# Side-chain substitutions in a minibinder against a peptidoglycan binding-like protein

The target is a peptidoglycan binding-like domain-containing protein from Micromonosporaceae, or possibly one domain of it.

Target sequence: MFRRLLRLGLTALLTVTTVGGAVAISSPAQAALPHCNGAGVYTSTWSGARGATAWIPAYVSSTINFNCLLIRGDHSSGVGELQRTLTGIYSRYLGPNGVDNDFGGYTQSALRSVQADIGISADGEYGPQTRDNLCWRWTGSDNSCIWLNNNH

Starting minibinder sequence: SLTPEQQKIAADYERLRELAKTDPAKARHDLKYLLLAVEDFVEDAEARGDEADARVYRGQVEAIRELLAQ

Predicted complex (target, then binder):
Amino acid sequence: MFRRLLRLGLTALLTVTTVGGAVAISSPAQAALPHCNGAGVYTSTWSGARGATAWIPAYVSSTINFNCLLIRGDHSSGVGELQRTLTGIYSRYLGPNGVDNDFGGYTQSALRSVQADIGISADGEYGPQTRDNLCWRWTGSDNSCIWLNNNH
Amino acid sequence: SLTPEQQKIAADYERLRELAKTDPAKARHDLKYLLLAVEDFVEDAEARGDEADARVYRGQVEAIRELLAQ
Repeated sequence: MFRRLLRLGLTALLTVTTVGGAVAISSPAQAALPHCNGAGVYTSTWSGARGATAWIPAYVSSTINFNCLLIRGDHSSGVGELQRTLTGIYSRYLGPNGVDNDFGGYTQSALRSVQADIGISADGEYGPQTRDNLCWRWTGSDNSCIWLNNNH
Repeated sequence: SLTPEQQKIAADYERLRELAKTDPAKARHDLKYLLLAVEDFVEDAEARGDEADARVYRGQVEAIRELLAQ
């Protein structure tokens, strides 16, 4: 965690230290969000396809939580669903093993490339911003994608 | 000697060079994204101060660029 988390762009943990008249903001080191450990079915509220569904990364426990992170080193079916969208919808090459459920360097670079193309932070890390701005592979048809909501 | 990741890149490069003989459009597409990945690996190695890795990845970038220029 600390090695990878802090490298890039660091979701910095900046802790507030108040010193006479100036505030040096210490951010929380990142994420309070869990890493996605699987996938779940999301029912879209996007006005273009209300009710359509997609499999997307999730933290699965007693509930399904779509507010989760994927970064280099993660392994899960959630990585696999991200990979399926990256290669099937966005035509990215993921290396010789393709969709392998392993968030490696090929997947990170492919994600970074898509993030740049769609105009969001291109940090190569998956989180709620990326989730809302990807057009996800639709469960109901070949070669179609859906946005999950209207916030893209 | 090459790290395991650098060995994978070298093997992938050779596989794509061979693929270009039978499916040049796919090989070219995949080589462009391999190039983007290895360019990212150069930047990552430079950011952590690992000149040994950075030097290998720069050489791999140049080889991929040269292949794409053909």

All structures and binding effects here are predictions, so experiments might show something different.

## 1. F41E

What happens when Phe41, in the binder's second helix, becomes glutamate?

Result: Predicted affinity is higher, and this mutant becomes the baseline. Phe41 rests against the target's Gly105, whereas Glu41 forms a salt bridge with the target's Arg72. The binder's Ala37 also gains contact with target Tyr106. With an arginine in reach, a negative charge seems more useful here than an aromatic ring.

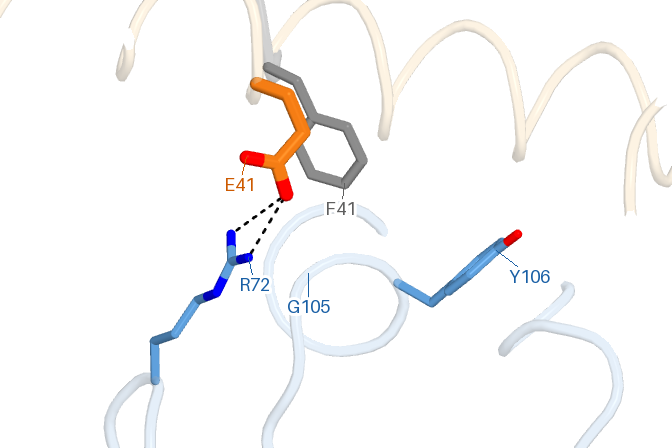
F41E beside target Arg72, Gly105 and Tyr106, with the old side chain in gray, the new one in orange and target residues in blue. These views use one predicted model apiece and draw its polar contacts as dashes; a bond that most other predictions lack is treated as absent in the text.

## 2. L34K

How does the binder fare with lysine in place of Leu34, also in helix 2?

Result: The substitution is predicted to be severely damaging, so the baseline stays. Leu34 lies against the target's Tyr106, but the lysine mutant cannot be placed reliably on the target. A likely cause is the cost of burying a charge where a hydrophobic side chain meets the ring.

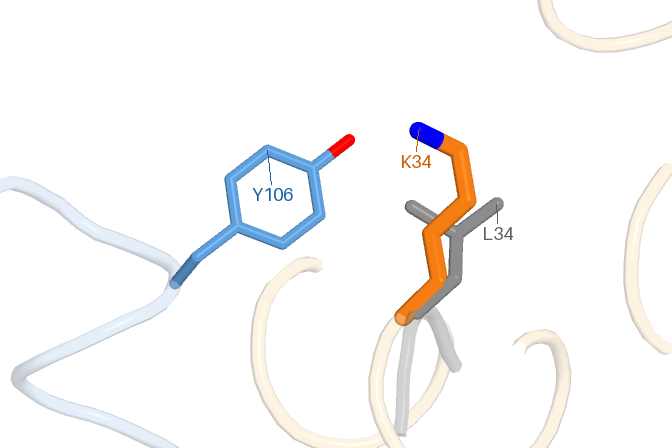
L34K near target Tyr106, with the mutant overlaid on the baseline's pose.

## 3. R15Y

What is the effect of exchanging Arg15, in the binder's first helix, for tyrosine?

Result: Predicted affinity is about the same, and the baseline keeps arginine. Arg15 hydrogen-bonds to the target's Tyr93, while Tyr15 makes no lasting contact with the target. The neighboring binder residue Leu16 comes to rest against Tyr93, which may make up for the lost bond.

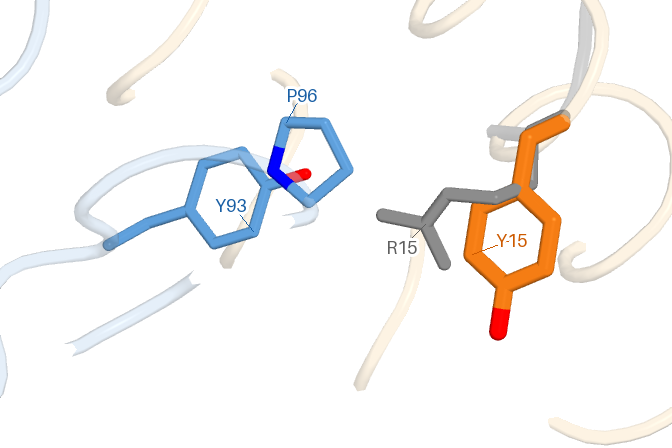
R15Y with target Tyr93 and Pro96.

## 4. K8Q, I9L and L34E

What follows when K8Q and I9L in the binder's helix 1 are combined with L34E in helix 2?

Result: Predicted affinity is much lower, and none is kept. In the baseline, binder residues Lys8 and Leu34 lean on the target's Tyr106, and Ile9 grazes it. The mutant has no dependable binding geometry. A charge at position 34 is a plausible cause, given L34K, but the other substitutions may contribute.

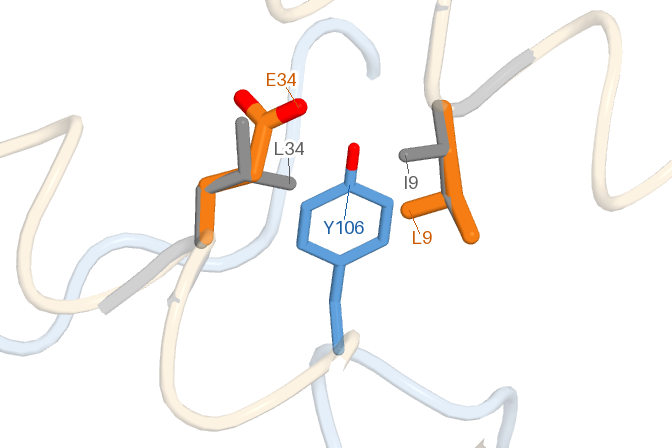
L34E and I9L near target Tyr106, superimposed on the baseline's pose.

## 5. V56T

How does threonine compare with valine at position 56, in the binder's third helix?

Result: The substitution is predicted to be advantageous and joins F41E in the baseline. Threonine has much the same shape as valine, with a hydroxyl replacing a methyl group. Neither residue is in consistent contact with the target, so the contacts do not explain the gain.

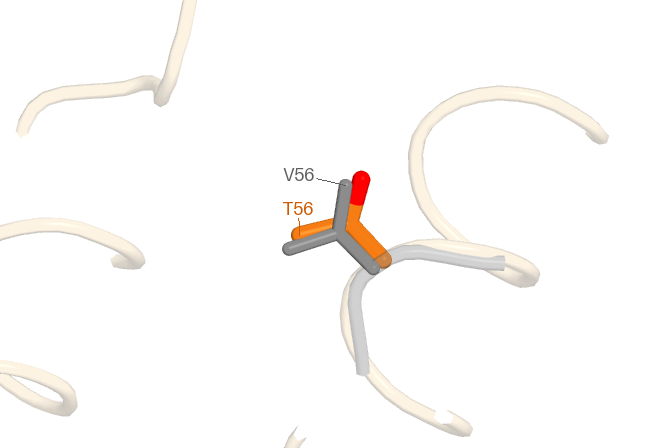
V56T, with no target residue near enough to be drawn.

## 6. D12N, Y33L and A37S

How does the binder respond to D12N in helix 1 together with Y33L and A37S in helix 2?

Result: This mutant has far lower predicted affinity and is set aside. The binder's Asp12 hydrogen-bonds to target Tyr93 and Tyr106, and its Tyr33 hydrogen-bonds to target Arg92 while lying against Arg92 and Tyr93. Its Ala37 touches Tyr106 and makes a backbone hydrogen bond to target Ser109. The mutant's placement is uncertain, and the effects of the lost charge, lost ring and added hydroxyl cannot be separated.

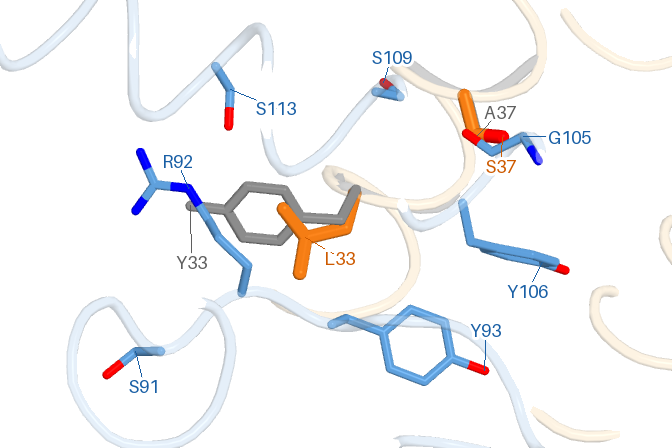
Y33L and A37S on the baseline's pose, with target residues including Arg92, Tyr93, Tyr106 and Ser109.

## 7. L34F, D40N and D44L

What do L34F, D40N and D44L, all along the binder's helix 2, do together?

Result: Predicted affinity is higher, and all three enter the baseline. Phe34 keeps leucine's contact with target Tyr106 and also reaches target Tyr93. Asp40 has a hydrogen bond to target Ser109 and a salt bridge with target Arg112, whereas Asn40 hydrogen-bonds to the target's Gln108 and Arg112. Leu44 gives up the salt bridge of Asp44 with target Arg72 and only brushes Arg72 and Gln108.

Elsewhere, the binder's Glu43 takes up a salt bridge with Arg112, its Arg15 settles against target Pro96, and its His29 against target Ser91. Broader aromatic contact and the rearranged polar bonds may outweigh the lost aspartates, though no single substitution can be credited.

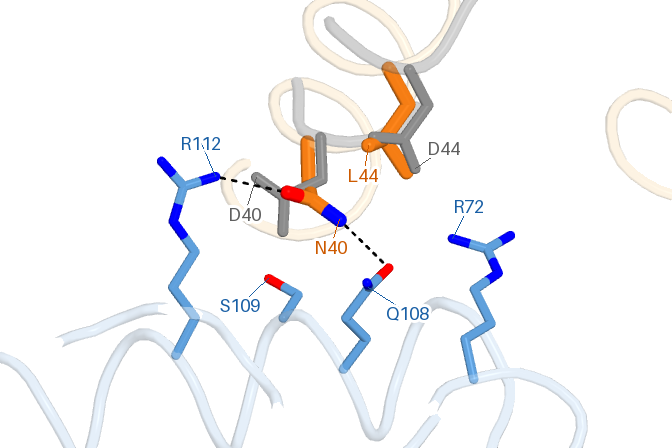
D40N and D44L with target Arg72, Gln108, Ser109 and Arg112.

## 8. R15H, H29F and F34Y

Where does a binder carrying R15H in helix 1, plus H29F and F34Y in helix 2, stand against the baseline?

Result: The combination is predicted to be very damaging and is not kept. In the baseline, Arg15 engages target Tyr93 and Pro96, His29 hydrogen-bonds to the backbone of target Ser91, and Phe34 meets target Tyr93 and Tyr106. No convincing bound arrangement emerges for the mutant. The Phe29 side chain cannot make histidine's hydrogen bond, and Tyr34 may bury a hydroxyl, but neither effect is isolated.

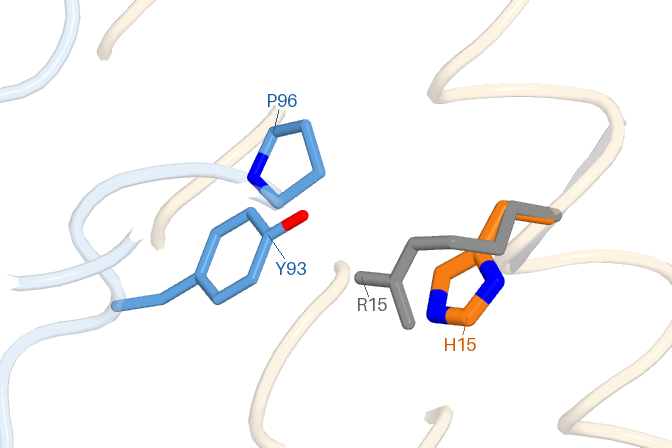
R15H near target Tyr93 and Pro96, overlaid on the baseline's pose.

## 9. R15K, L36K and E41L

What comes of combining R15K in the binder's first helix with L36K and E41L in its second?

Result: Predicted affinity is far lower, leaving the baseline unchanged. Arg15 hydrogen-bonds to target Tyr93, the backbone of Leu36 bonds to target Ser109, and Glu41 pairs with target Arg72. How the mutant would sit is unclear. Leucine cannot form the salt bridge, which offers one explanation, although the new lysines could also matter.

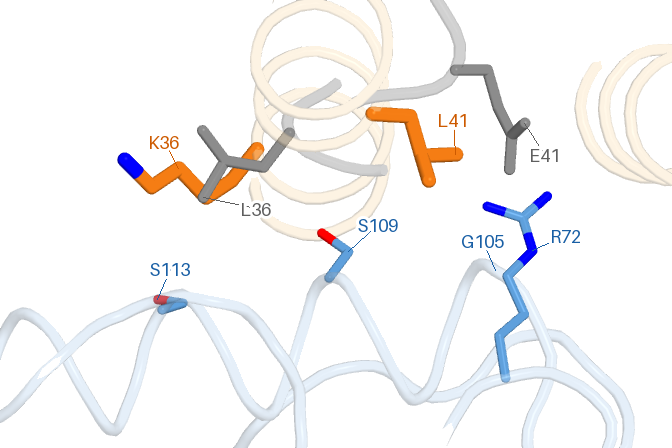
E41L and L36K with target Arg72, Gly105, Ser109 and Ser113.

## 10. Y33E

What happens if the binder's Tyr33, in helix 2, alone becomes glutamate?

Result: Y33E is predicted to be strongly damaging, so tyrosine stays. Tyr33 hydrogen-bonds to the target's Arg92 and lies against both Arg92 and target Tyr93. Glu33 retains only the contact with Tyr93. Despite their opposite charges, it forms no salt bridge with Arg92, which suggests that tyrosine's reach and flat surface count for more here than charge.

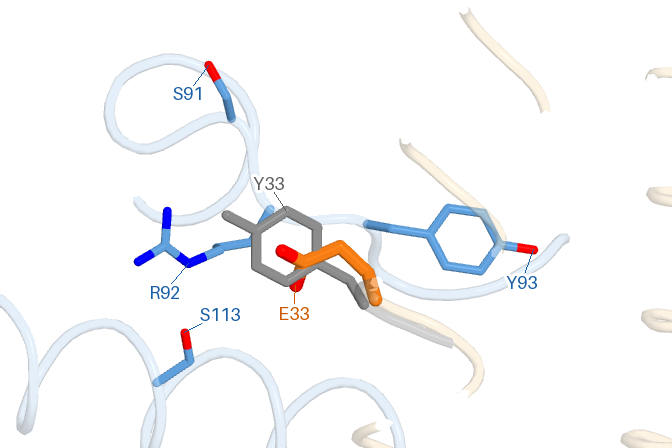
Y33E with target Ser91, Arg92, Tyr93 and Ser113.

## 11. E41Q

How does glutamine compare with glutamate at position 41 of the binder's helix 2?

Result: Predicted affinity is much lower with glutamine, and Glu41 remains. The baseline has a salt bridge from this position to target Arg72, while the mutant finds no well-defined place on the target. Glutamine is nearly the same size as glutamate but neutral, so the negative charge is probably what matters.

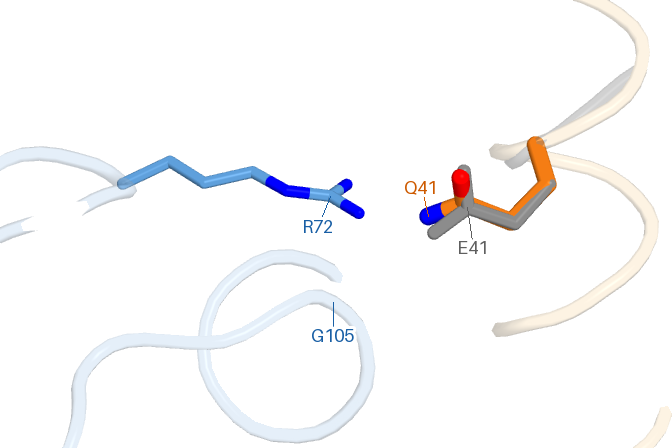
E41Q near target Arg72 and Gly105, superimposed on the baseline's pose.

## 12. R15Q, D30V and L36I

How does the binder fare with R15Q in helix 1 alongside D30V and L36I in helix 2?

Result: Together they are predicted to be highly damaging, and the baseline stands. Arg15 and Asp30 both contact the target's Tyr93, and the backbone of Leu36 bonds to its Ser109. The mutant's own contacts cannot be read with confidence. Valine and isoleucine branch close to the backbone and might strain helix 2, but the cause remains open.

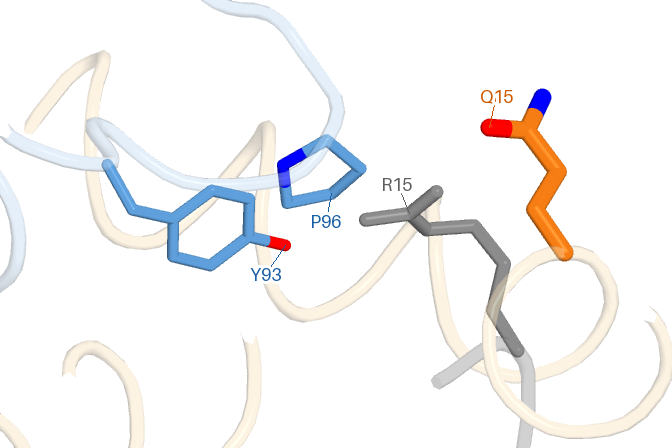
R15Q on the baseline's pose, beside target Tyr93 and Pro96.

## 13. D12L

What is the effect of leucine in place of Asp12, in the binder's first helix?

Result: The mutant has much lower predicted affinity and is dropped. Asp12 hydrogen-bonds to the target's Tyr93 and Tyr106 and fits against its Tyr93 and Pro96. With leucine, no reliable complex is predicted. Leucine offers hydrophobic surface, but its side chain cannot accept hydrogen bonds, so the polar links to the tyrosines appear to be an anchor.

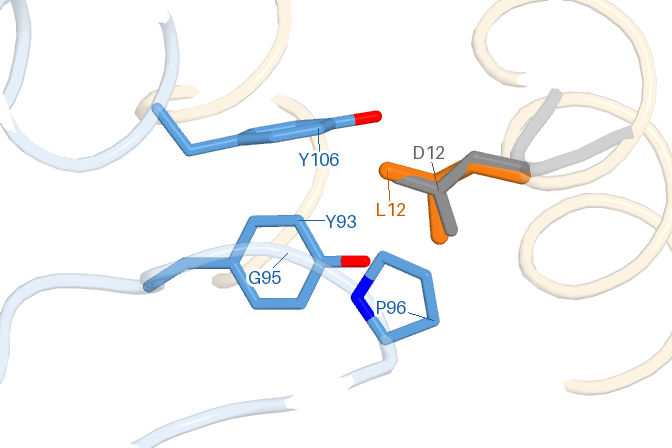
D12L with target Tyr93, Gly95, Pro96 and Tyr106, overlaid on the baseline's pose.

## 14. Y33F, A37K and L44V

What follows when the binder's helix 2 takes Y33F, A37K and L44V at once?

Result: The set is predicted to be severely damaging, and none is carried forward. In the baseline, Tyr33 hydrogen-bonds to target Arg92, Ala37 sits against target Tyr106, and Leu44 skims target Arg72 and Gln108. The mutant's orientation is unresolved. Phe33 lacks tyrosine's hydroxyl, and Lys37 may be too long for alanine's space; either could contribute.

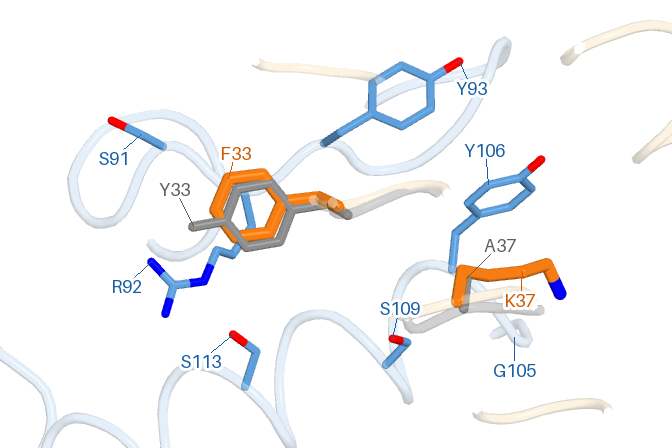
Y33F and A37K with target residues including Arg92, Tyr93, Tyr106 and Ser109.

## 15. D12N, L36E and E41S

How does the binder respond when D12N in helix 1 accompanies L36E and E41S in helix 2?

Result: Predicted affinity is far lower, so the baseline is retained. Asp12 bonds to target Tyr93 and Tyr106, the Leu36 backbone to target Ser109, and Glu41 to target Arg72. The mutant cannot be positioned with any certainty. Losing the carboxylates at 12 and 41 is a reasonable explanation, in line with D12L and E41Q, while the effect of L36E is unknown.

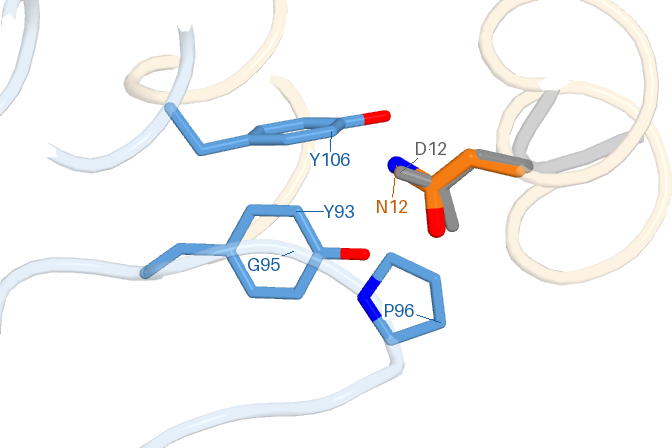
D12N on the baseline's pose, with target Tyr93, Gly95, Pro96 and Tyr106.

## 16. L16F, E41A and L44F

What do L16F in the binder's first helix and E41A and L44F in its second do in combination?

Result: They are predicted to be very damaging and are discarded. Leu16 rests on target Tyr93, Glu41 pairs with target Arg72, and Leu44 has only glancing contact with Arg72 and target Gln108. No trustworthy binding mode appears for the mutant. The missing charge at 41 could account for this, so little can be concluded about either phenylalanine.

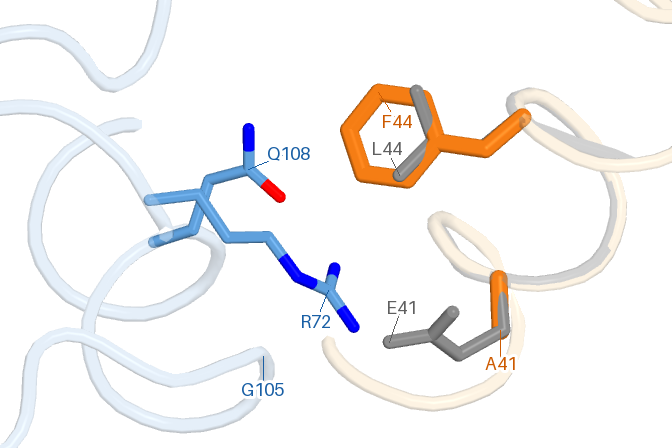
L44F and E41A near target Arg72, Gly105 and Gln108, superimposed on the baseline's pose.

## 17. Y33N

How does asparagine compare with tyrosine at position 33 of the binder's helix 2?

Result: Asparagine gives much lower predicted affinity, and the baseline keeps Tyr33. Asn33 still touches the target's Arg92 but lacks tyrosine's hydrogen bond to it and the contact with target Tyr93. The binder's Arg15 also loses contact with target Pro96. As with Y33E, a smaller polar side chain seems unable to span Arg92 and Tyr93.

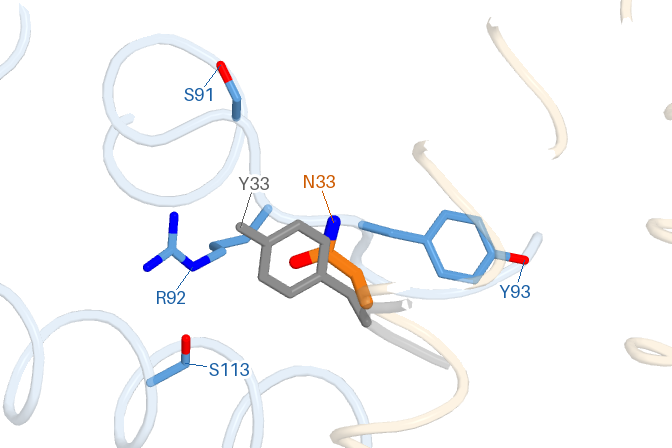
Y33N with target Ser91, Arg92, Tyr93 and Ser113.

## 18. K8W, D12R and L16S

What happens when the binder's helix 1 carries K8W, D12R and L16S?

Result: This mutant's predicted affinity is far lower, and it is not adopted. In the baseline, Lys8 grazes target Tyr106, Asp12 hydrogen-bonds to target Tyr93 and Tyr106, and Leu16 lies against Tyr93. Where the mutant would bind is uncertain. A long, positive arginine probably cannot stand in for Asp12, though the other substitutions may add to the loss.

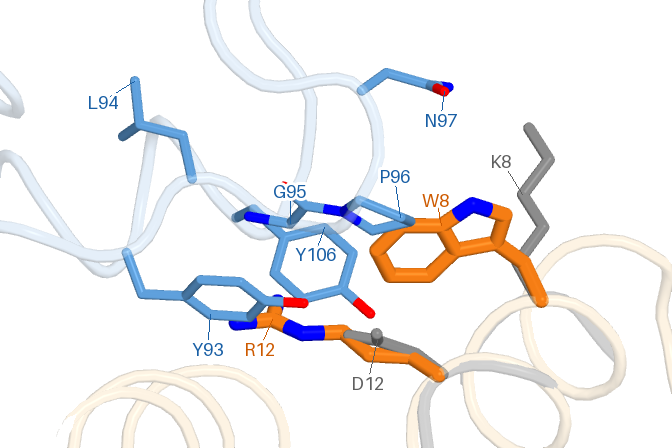
D12R and K8W on the baseline's pose, with target residues including Tyr93, Pro96 and Tyr106.

## The final design and what the target wants

The best design overall is mutant 7, which carries L34F, D40N, F41E, D44L and V56T. Its predicted affinity is much higher than that of the starting design, and its interface is modelled with confidence.

Final sequence: SLTPEQQKIAADYERLRELAKTDPAKARHDLKYFLLAVENEVELAEARGDEADARTYRGQVEAIRELLAQ

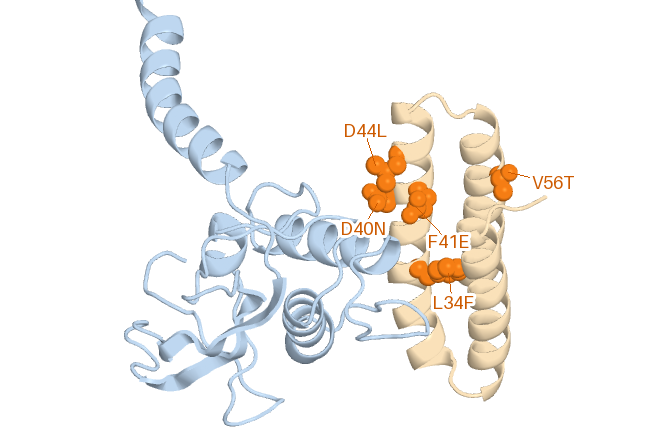
The whole final complex, with the target in pale blue, the binder in pale orange and side chains that differ from the start as orange spheres.

The predictions favor a binder that surrounds the target's Tyr93 and Tyr106 and offers polar partners to the nearby arginines. Single substitutions give the clearest support to aspartate at binder position 12 for hydrogen bonds to those tyrosines, tyrosine at 33 to span target Arg92 and Tyr93, and glutamate at 41 to pair with target Arg72. Position 34 favors a hydrophobic side chain against Tyr106, with phenylalanine in the best design.

The case for the binder's His29 beside target Ser91, its Leu16 and Asp30 on Tyr93, its small Ala37 by Tyr106, and its Asn40 and Glu43 facing target Arg112 is less direct, resting on modelled contacts and combined substitutions. Binder position 15 tolerates tyrosine, and threonine is favored over valine at 56, away from the interface.

The predictions argue against putting a charge at binder position 34, replacing Tyr33 with a smaller polar residue, or removing the carboxylate at 12 or 41. At 41, even the closely similar glutamine is predicted to be severely damaging.